The target was thioredoxin from Tritrichomonas foetus: MNLDNFIDFNENKEKITEKIKSTNGLVVVDFMSPTCSDCRRLAAGLPSVVKAHPDVLFLAVDVSKVETARDDWDIQHIPDVRFYKGSAEHIATIVEGLANQVEEKIRELK

The starting binder was a nanobody of 113 residues: QVQLQESGGGLVQPGGSLRLSCAASGTDISLNYMGWYRQAPGKERELVASILFISATDYAESVEGRFTISRDNVKNTLYLQMNSLKPEDTAMYYCRDESSGSWGQGTQVTVSS

The predicted pose of the binder on its target:
């Protein structure tokens, strides 16, 4: 099983940004919490998307473990999924969405 | 077809430990949203522990600090390590793959003096 393209990346904004900039291709960052029901709903479908897109890097950031994340990233509601390609500025965001919406956006941005 | 098979239940004295296993087939559970539930006689089935992705875990208040959910991706198996067991932990324990909605058949845990 290939899990190389998915990382629990509970790091600060500086390290997340470095990871984004150093990655060739699309990076999808999921700001989430395991206690959030909408996050669990997204998580139920997200594994199949990860497996279908091995050329996309997925980072999961648990905002309950990274206490500065909500302020640093201006997060109002979770799950907050952001899309990046070679730059610190996101090129799309899906808030409180489902896995099929995330996959549709991936196909659009590739 | 997702199939989940629990094991590791049994009779244990208060303060004891058990490790439950949930062997999965028909799906790779390595990133799946997985949960352990329990149901005591006459009570509703309740979520005890959950794991999202690699290590994003959550626990019911009654078991936090005593129970640990984990998985072994090589064996495609979910675990529940139960320490400091109490009589009130007595229940049938079920694993669930939340991604597919599939349930195991359950394994009985009995904590008795």
């Amino acid at each position: 099983m290939n899990l190389d393209n998915f990382i629990d990346f509970n790091e600060n904004k500086e390290k997340i940004t470095e990871k984004i900039k150093s990655t060739n291709g699309l990076v999808v960052v999921d700001f989430m919490s395991p206690t959030c029901s909408d996050c669990r709903r997204l998580a139920a479908g997200l594994p199949s998307v990860v497996k279908a897109h091995p050329d996309v890097l997925f980072l999961a950031v648990d905002v309950s473990k990274v206490e500065t994340a909500r302020d640093d990233w201006d997060i109002q509601h979770i799950p907050d999924v952001r899309f990046y390609k070679g730059s610190a500025e996101h090129i799309a965001t899906i808030v409180e969405g489902l896995a099929n919406q995330v996959e549709e956006k991936i196909r659009e941005l590739k | 077809q997702v199939q989940l098979q629990e094991s590791g239940g049994g009779l244990v004295q208060p303060g004891g430990s058990l490790r439950l296993s949930c062997a999965a087939s028909g799906t790779d559970i390595s990133l799946n949203y997985m949960g352990w539930y329990r149901q005591a006689p006459g009570k509703e089935r309740e979520l005890v522990a959950s794991i999202l992705f690699i290590s994003a875990t959550d626990y019911a208040e009654s078991v936090e600090g005593r129970f640990t959910i984990s998985r072994d991706n090589v064996k495609n198996t979910l675990y529940l390590q139960m320490n400091s067991l109490k009589p009130e932990d007595t229940a049938m324990y079920y694993c669930r793959d939340e991604s597919s909605g599939s349930w195991g058949q359950g394994t009985q845990v009995t904590v008795s003096s």

The site centred on a hydrophobic patch formed by the target's Leu3, Phe6, Met32, Ala43, Leu46, Pro47, Val50 and Ala60, bordered by the charged Asp8, Arg40 and Lys51. The nanobody met it mainly with two binding loops, CDR1 and CDR2. Residues are numbered sequentially along each chain, without an antibody numbering scheme.

Every verdict on binding came from a computed assessment of a predicted structure, and nothing was measured. Each step mutated the template, meaning the best design up to that point.

## Step 1: Position 52

The first mutation put isoleucine in place of Leu52, a CDR2 residue that rested against the target's Pro34, Arg40 and Ala43. It was predicted to be very helpful, and the variant became the template. Ile52 kept Pro34 and Ala43 but exchanged Arg40 for the target's Met32, while binder Ile54 gained contact with target Phe6. Branching nearer the backbone probably fitted the loop more closely to the hydrophobic patch.

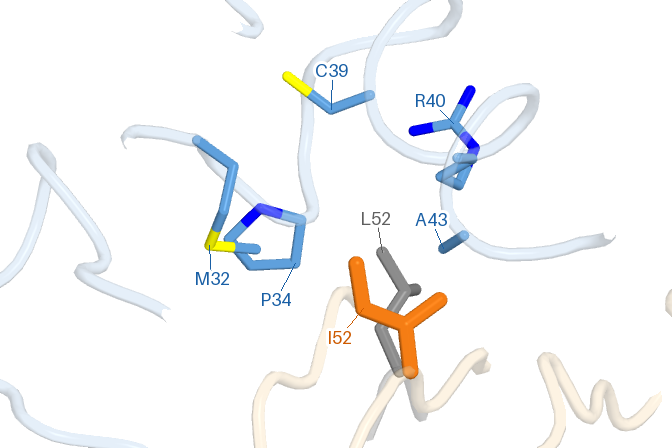
Isoleucine in place of Leu52, with the old side chain gray, the new one orange, and target residues including Met32, Pro34, Arg40 and Ala43 blue. These views use one predicted model apiece and draw its polar contacts as dashes; the discussion ignores those that don't recur across predictions.

## Step 2: Position 33

Glutamate was tried in place of Tyr33, which in the template lay against the target's Arg40 and Ala44 and hydrogen-bonded to that arginine. The change was predicted to be very harmful. No reliable binding arrangement emerged, suggesting that a charge opposite to the arginine's could not make up for the lost ring.

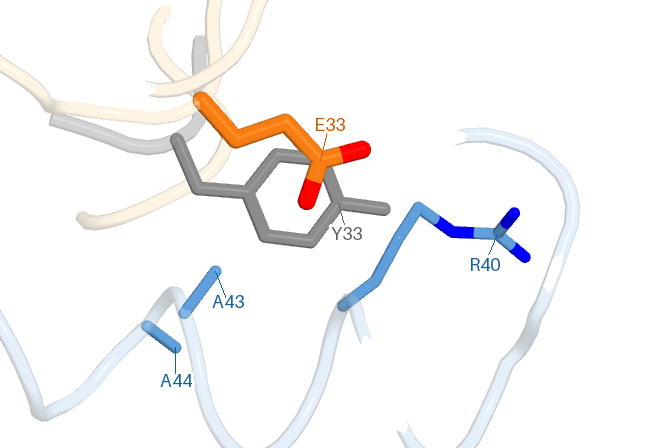
Glutamate in place of Tyr33, beside target Arg40, Ala43 and Ala44.

## Step 3: Position 33

Next came arginine in place of Tyr33, again replacing the partner of target Arg40 and Ala44. This too was predicted to do great harm, and the nanobody could not be placed with confidence. Loss of the ring may have been compounded by repulsion between the two arginines.

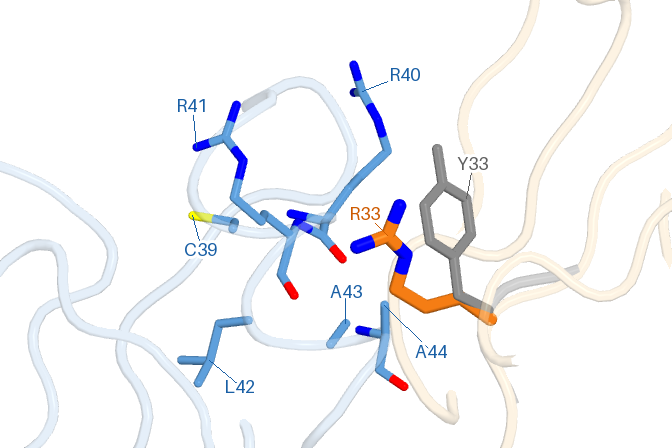
Arginine in place of Tyr33, overlaid on the template's pose near target Arg40, Ala43 and Ala44.

## Step 4: Positions 31 and 55

This step combined isoleucine in place of Leu31 with tyrosine in place of Ser55. The leucine had touched the target's Leu3, Phe6, Pro47 and Val50, and the serine had hydrogen-bonded to target Asp8 through both backbone and side chain. Together the mutations were predicted to be very harmful, with no dependable complex to inspect. A bulky tyrosine might have disrupted the bonds to Asp8, but neither mutation was tested alone.

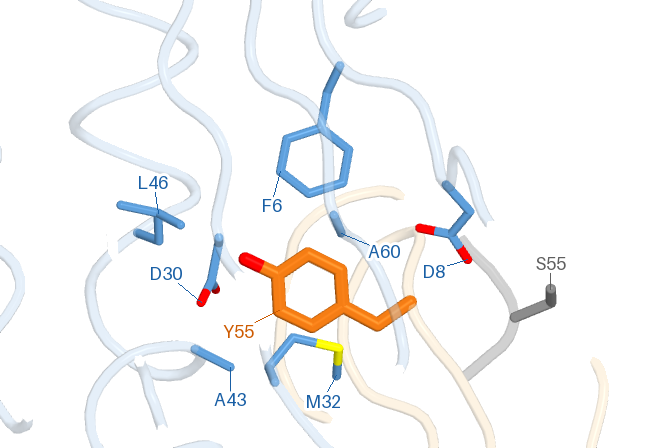
Tyrosine in place of Ser55, overlaid on the template's pose with target Phe6, Asp8 and Met32.

## Step 5: Positions 53 and 54

Leucine was put in place of both Phe53 and Ile54. The phenylalanine had sat in a pocket lined by the target's Phe6, Met32, Ala43, Leu46 and Ala60, and the isoleucine against target Phe6 and Asp8. The pair was predicted to be harmful. Leu54 added a contact with target Ile7, but Leu53 fell short of Leu46 and Ala60. An underfilled pocket was a plausible cause, although the two effects could not be separated.

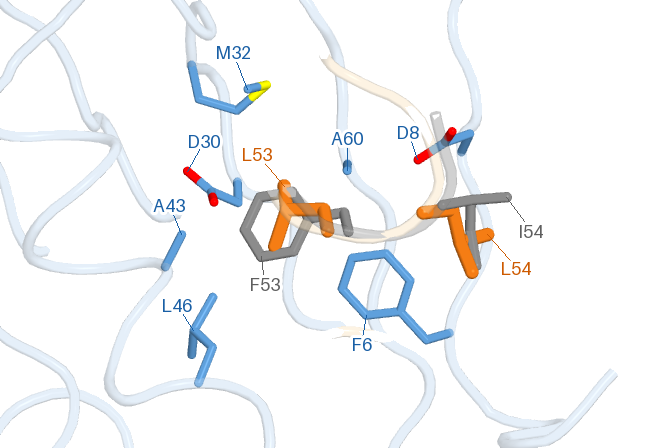
Leucines in place of Phe53 and Ile54, among target Phe6, Asp8, Met32, Leu46 and Ala60.

## Step 6: Positions 32 and 53

Leucine in place of Asn32, which only grazed target Pro47, accompanied valine in place of the pocket residue Phe53. The predicted effect was severely harmful, and the mode of binding became uncertain. Valine would be expected to leave much of the pocket empty, though the leucine may also have contributed.

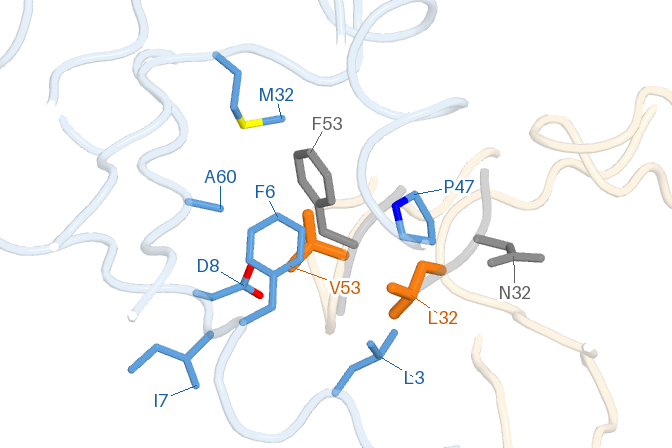
Valine in place of Phe53 and leucine in place of Asn32, with target Phe6, Met32, Pro47 and Ala60.

## Step 7: Position 33

Phenylalanine in place of Tyr33 removed only the hydroxyl from the residue that lay on target Arg40 and Ala44. The mutation was predicted to be harmful. The ring kept both packing contacts, but the hydrogen bond to Arg40 disappeared. Since glutamate and arginine had cost more, the ring seemed to supply much of the tyrosine's value, with the hydroxyl adding to it.

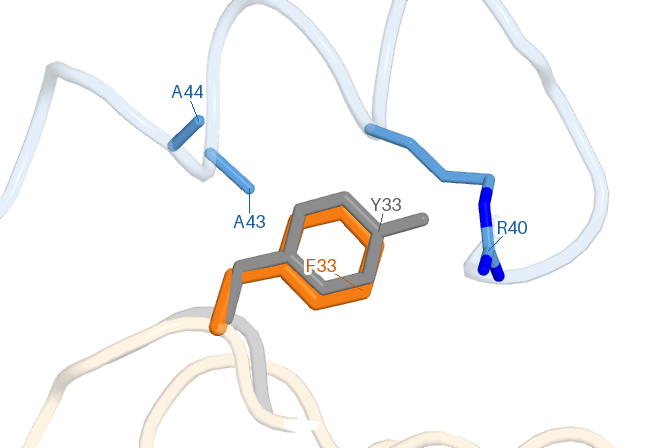
Phenylalanine in place of Tyr33, beside target Arg40, Ala43 and Ala44.

## Step 8: Position 53

Tyrosine in place of Phe53 added a hydroxyl to the ring surrounded by target Phe6, Met32, Ala43, Leu46 and Ala60. This was predicted to be helpful, and it joined Ile52 in the template. Tyr53 preserved the ring's contacts and formed a hydrogen bond to target Asp30. The likely gain came from giving a partner to a polar group in an otherwise hydrophobic pocket.

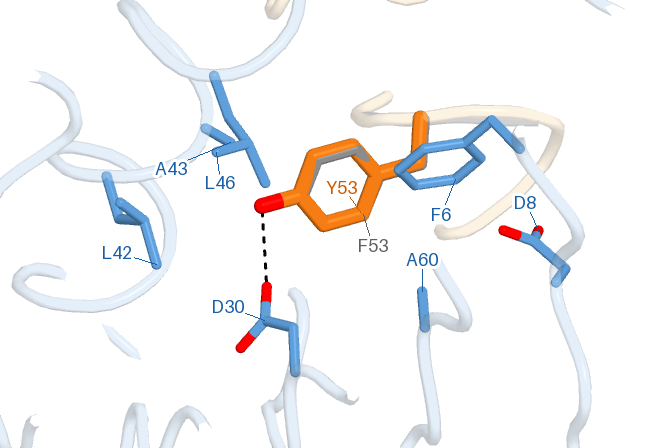
Tyrosine in place of Phe53, among target Phe6, Asp30, Ala43, Leu46 and Ala60.

## Step 9: Position 31

Glutamate was introduced in place of Leu31, the CDR1 residue nestled among target Leu3, Phe6, Pro47 and Val50. The prediction was of a very harmful change. Glu31 retained only Leu3 and Phe6. Binder Asp28 also lost a salt bridge it had been making to target Lys51, and binder Ile54 lost touch with Phe6. A carboxylate, which is costly to remove from water, probably suited this nonpolar surface poorly.

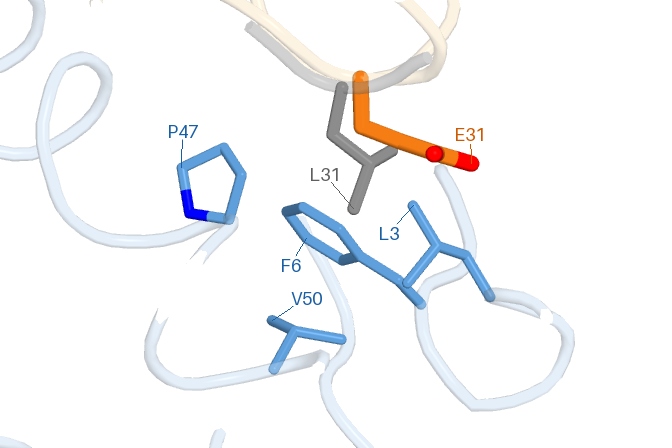
Glutamate in place of Leu31, with target Leu3, Phe6, Pro47 and Val50.

## Step 10: Position 32

Threonine went in place of Asn32, which had made only glancing contact with target Pro47. It was predicted to be strongly harmful. Thr32 packed against the proline, but binder Asp28 lost its backbone hydrogen bond to target Lys51, and binder Tyr33 left target Ala44. The branched side chain may have gained its contact by unsettling the rest of CDR1.

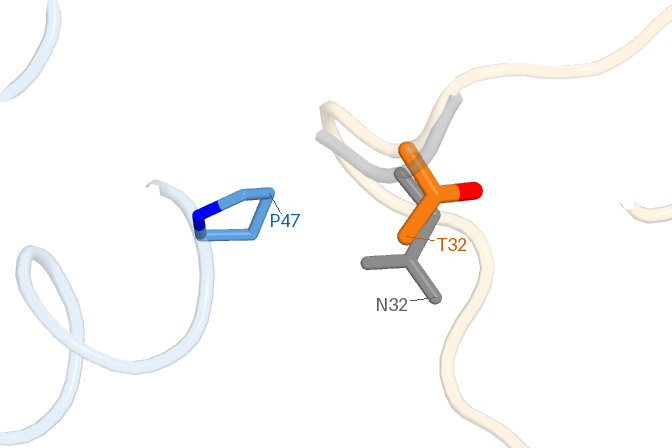
Threonine in place of Asn32, next to target Pro47.

## Step 11: Position 31

Tryptophan in place of Leu31 enlarged the side chain facing target Leu3, Phe6, Pro47 and Val50. Considerable harm was predicted. Trp31 reached target Asn2 but lost Val50. Binder Asp58 gained a salt bridge to target Arg40, yet binder Asp28 lost its bridge to Lys51 and binder Ile54 its contact with Phe6, as with glutamate. Size and shape apparently mattered here as well as hydrophobicity.

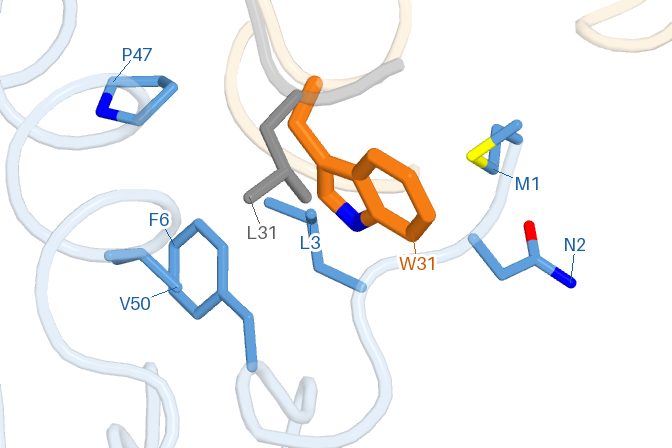
Tryptophan in place of Leu31, with target Asn2, Leu3, Phe6, Pro47 and Val50.

## Step 12: Position 53

Arginine was tested in place of Tyr53, which filled the pocket and bonded to target Asp30. The mutation was predicted to be very harmful and yielded no trustworthy complex. Arginine can pair with aspartate, but its flexible, charged side chain was probably a poor match for the pocket's nonpolar walls.

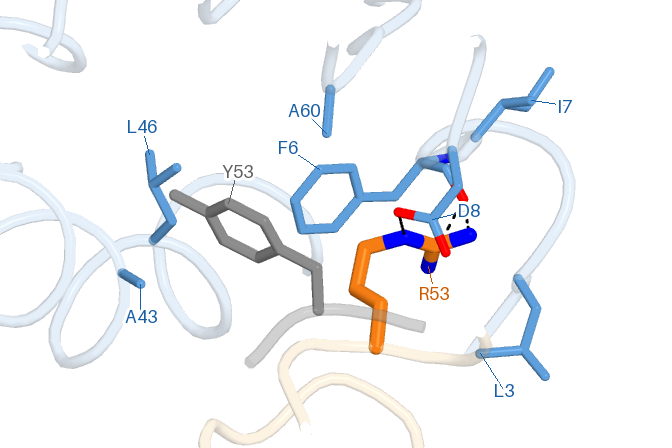
Arginine in place of Tyr53, overlaid on the template's pose with target Phe6, Ala43, Leu46 and Ala60.

## Step 13: Position 53

Methionine in place of Tyr53 offered the same pocket a flexible, nonpolar side chain. It was likewise predicted to be very harmful, and the nanobody's position was left in doubt. Hydrophobicity alone seemed insufficient, which pointed to a preference for a flat aromatic ring.

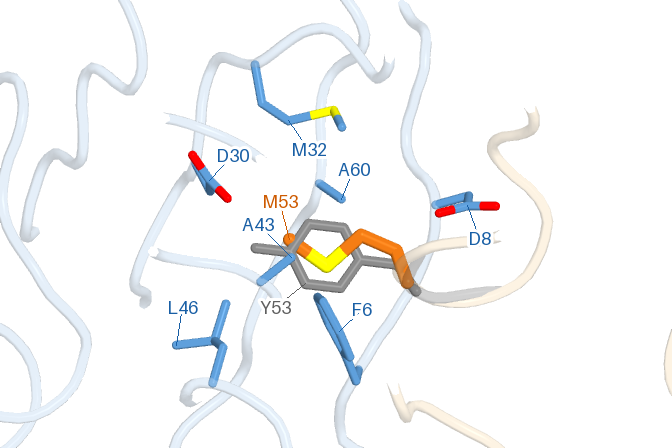
Methionine in place of Tyr53, among target Phe6, Asp30, Met32 and Leu46.

## Step 14: Position 32

Leucine in place of Asn32, the residue skimming target Pro47, was now tried alone. The change was predicted to be highly harmful. Leu32 contacted target Leu3 and Pro47, and some other binder residues gained contacts too. However, binder Leu31 lost target Leu3 and Phe6, and binder Asp28 lost its backbone bond to target Lys51. The new leucine appeared to compete with its neighbour for the same surface.

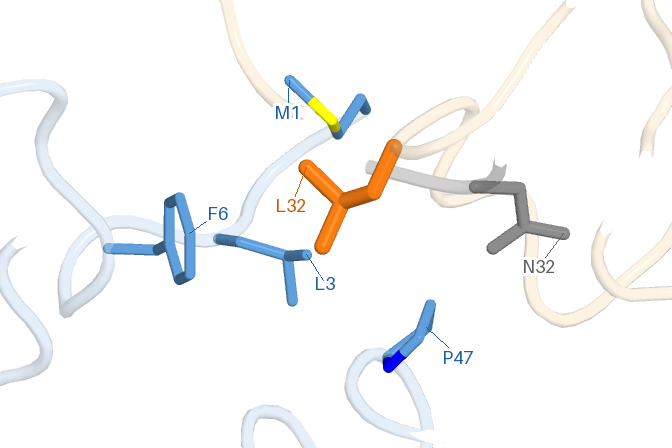
Leucine in place of Asn32, with target Met1, Leu3, Phe6 and Pro47.

## Step 15: Positions 31 and 32

Isoleucine in place of Leu31 was paired with aspartate in place of Asn32. The leucine had touched target Leu3, Phe6, Pro47 and Val50, whereas the asparagine had scarcely reached Pro47. The combination was predicted to be helpful, and both mutations entered the template.

Ile31 kept the leucine's contacts, and Asp32 formed a salt bridge to target Lys51, while binder Asp28 gave up its own. Binder Tyr33 gained target Ala43 but lost its hydrogen bond to target Arg40, which now paired with binder Asp58. Better charge pairing may explain the gain, though neither mutation could be credited alone. The tolerance of Ile31 here also made Tyr55 the likelier source of harm in step 4.

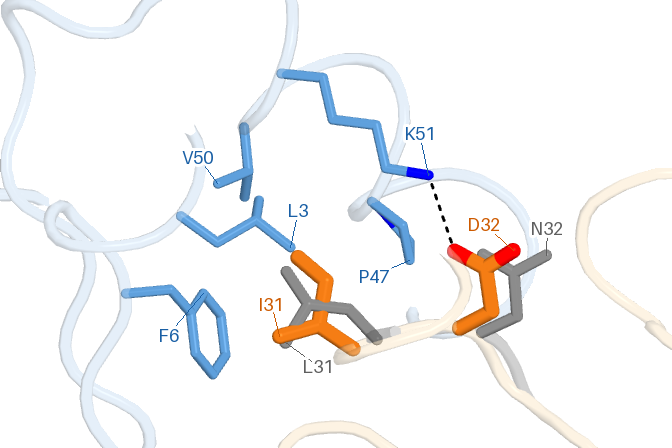
Isoleucine in place of Leu31 and aspartate in place of Asn32, with target Leu3, Phe6, Pro47, Val50 and Lys51.

## Step 16: Positions 28 and 53

This step put threonine in place of Asp28, whose backbone bonded to target Lys51, and phenylalanine in place of Tyr53, the pocket residue bonded to target Asp30. The pair was predicted to be very harmful, and no convincing arrangement resulted. Phenylalanine could not make the Asp30 bond, but earlier templates had accommodated it, so losing the acidic Asp28 near Lys51 may have added to the cost.

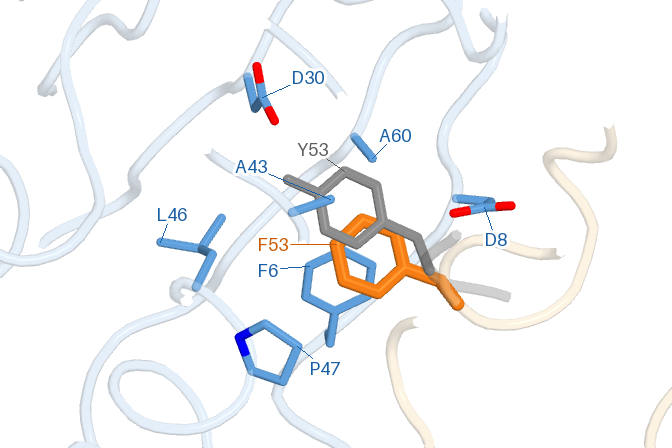
Phenylalanine in place of Tyr53, overlaid on the template's pose with target Phe6, Asp30, Leu46 and Ala60.

## Step 17: Positions 32 and 33

Asparagine in place of Asp32, the salt-bridge partner of target Lys51, came with histidine in place of Tyr33, which covered target Arg40, Ala43 and Ala44. Jointly they were predicted to be very harmful. Asn32 still hydrogen-bonded to Lys51, and His33 kept the packing contacts and bonded to the backbone of Arg40. The lost charge or the smaller ring may have mattered, but the contacts did not readily explain so large an effect.

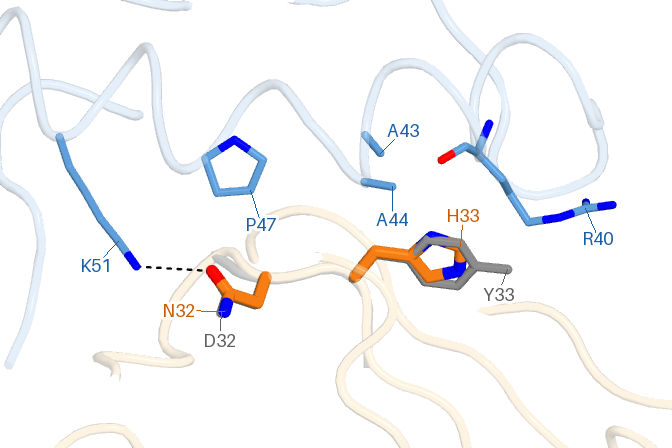
Histidine in place of Tyr33 and asparagine in place of Asp32, with target Arg40, Ala43, Ala44 and Lys51.

## Step 18: Position 55

Glycine was put in place of Ser55, whose backbone and hydroxyl both bonded to target Asp8. Removing the side chain was predicted to be very harmful. Gly55 made no stable contact and the nanobody shifted, gaining some contacts while binder Tyr33 lost target Arg40 and Ala43 and binder Ile52 lost target Met32. The serine's bonds had probably helped hold the whole interface in register.

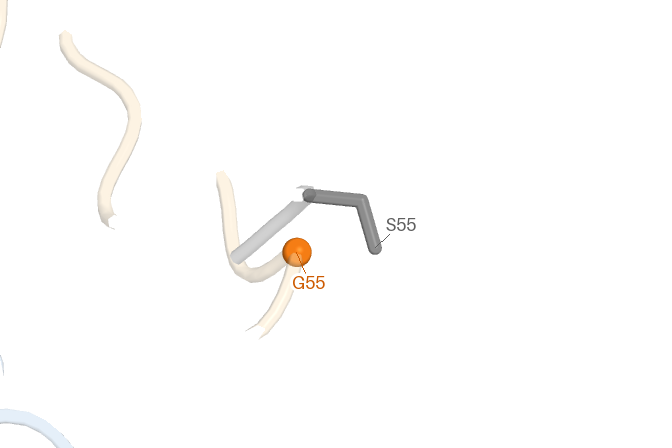
Glycine in place of Ser55, with the template overlaid on the variant's pose and no target residue near enough to draw.

## The resulting design

The best design was the template from step 15, carrying Ile31, Asp32, Ile52 and Tyr53. Its interface was modelled with confidence, and it was predicted to be far better than the starting nanobody.

Its sequence was: QVQLQESGGGLVQPGGSLRLSCAASGTDISIDYMGWYRQAPGKERELVASIIYISATDYAESVEGRFTISRDNVKNTLYLQMNSLKPEDTAMYYCRDESSGSWGQGTQVTVSS

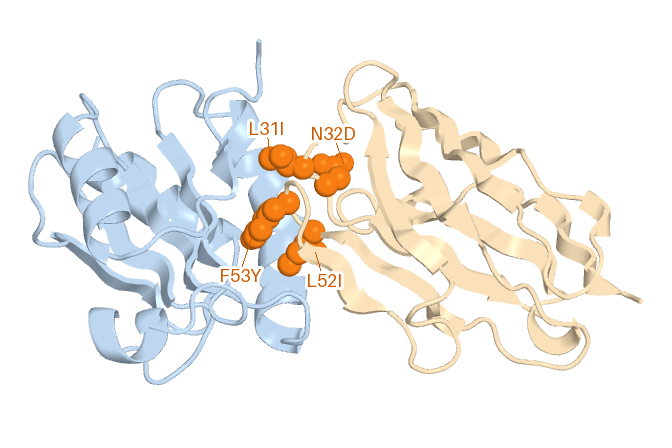
The whole final complex, with the target pale blue, the binder pale orange and the side chains that differ from the start as orange spheres.

The predictions favored a binder with a closely fitted hydrophobic centre. Position 53 called for an aromatic ring, preferably tyrosine, to fill the pocket and reach target Asp30. Isoleucine suited position 52 against target Met32, and a medium-sized aliphatic residue suited position 31 against target Leu3, Phe6, Pro47 and Val50. At position 33, tyrosine lay across target Arg40, Ala43 and Ala44, and no replacement matched it.

Around that centre, the predictions favored polar partners for the target's charges: Ser55 for Asp8, Asp58 for Arg40, and the Asp28 backbone and Asp32 (introduced together with Ile31) for Lys51. They weighed against nonaromatic residues at 53, glutamate or arginine at 33, an acidic or oversized residue at 31, threonine or leucine at 32, and glycine at 55. New contacts did not pay when they came with the loss of several established ones in CDR1.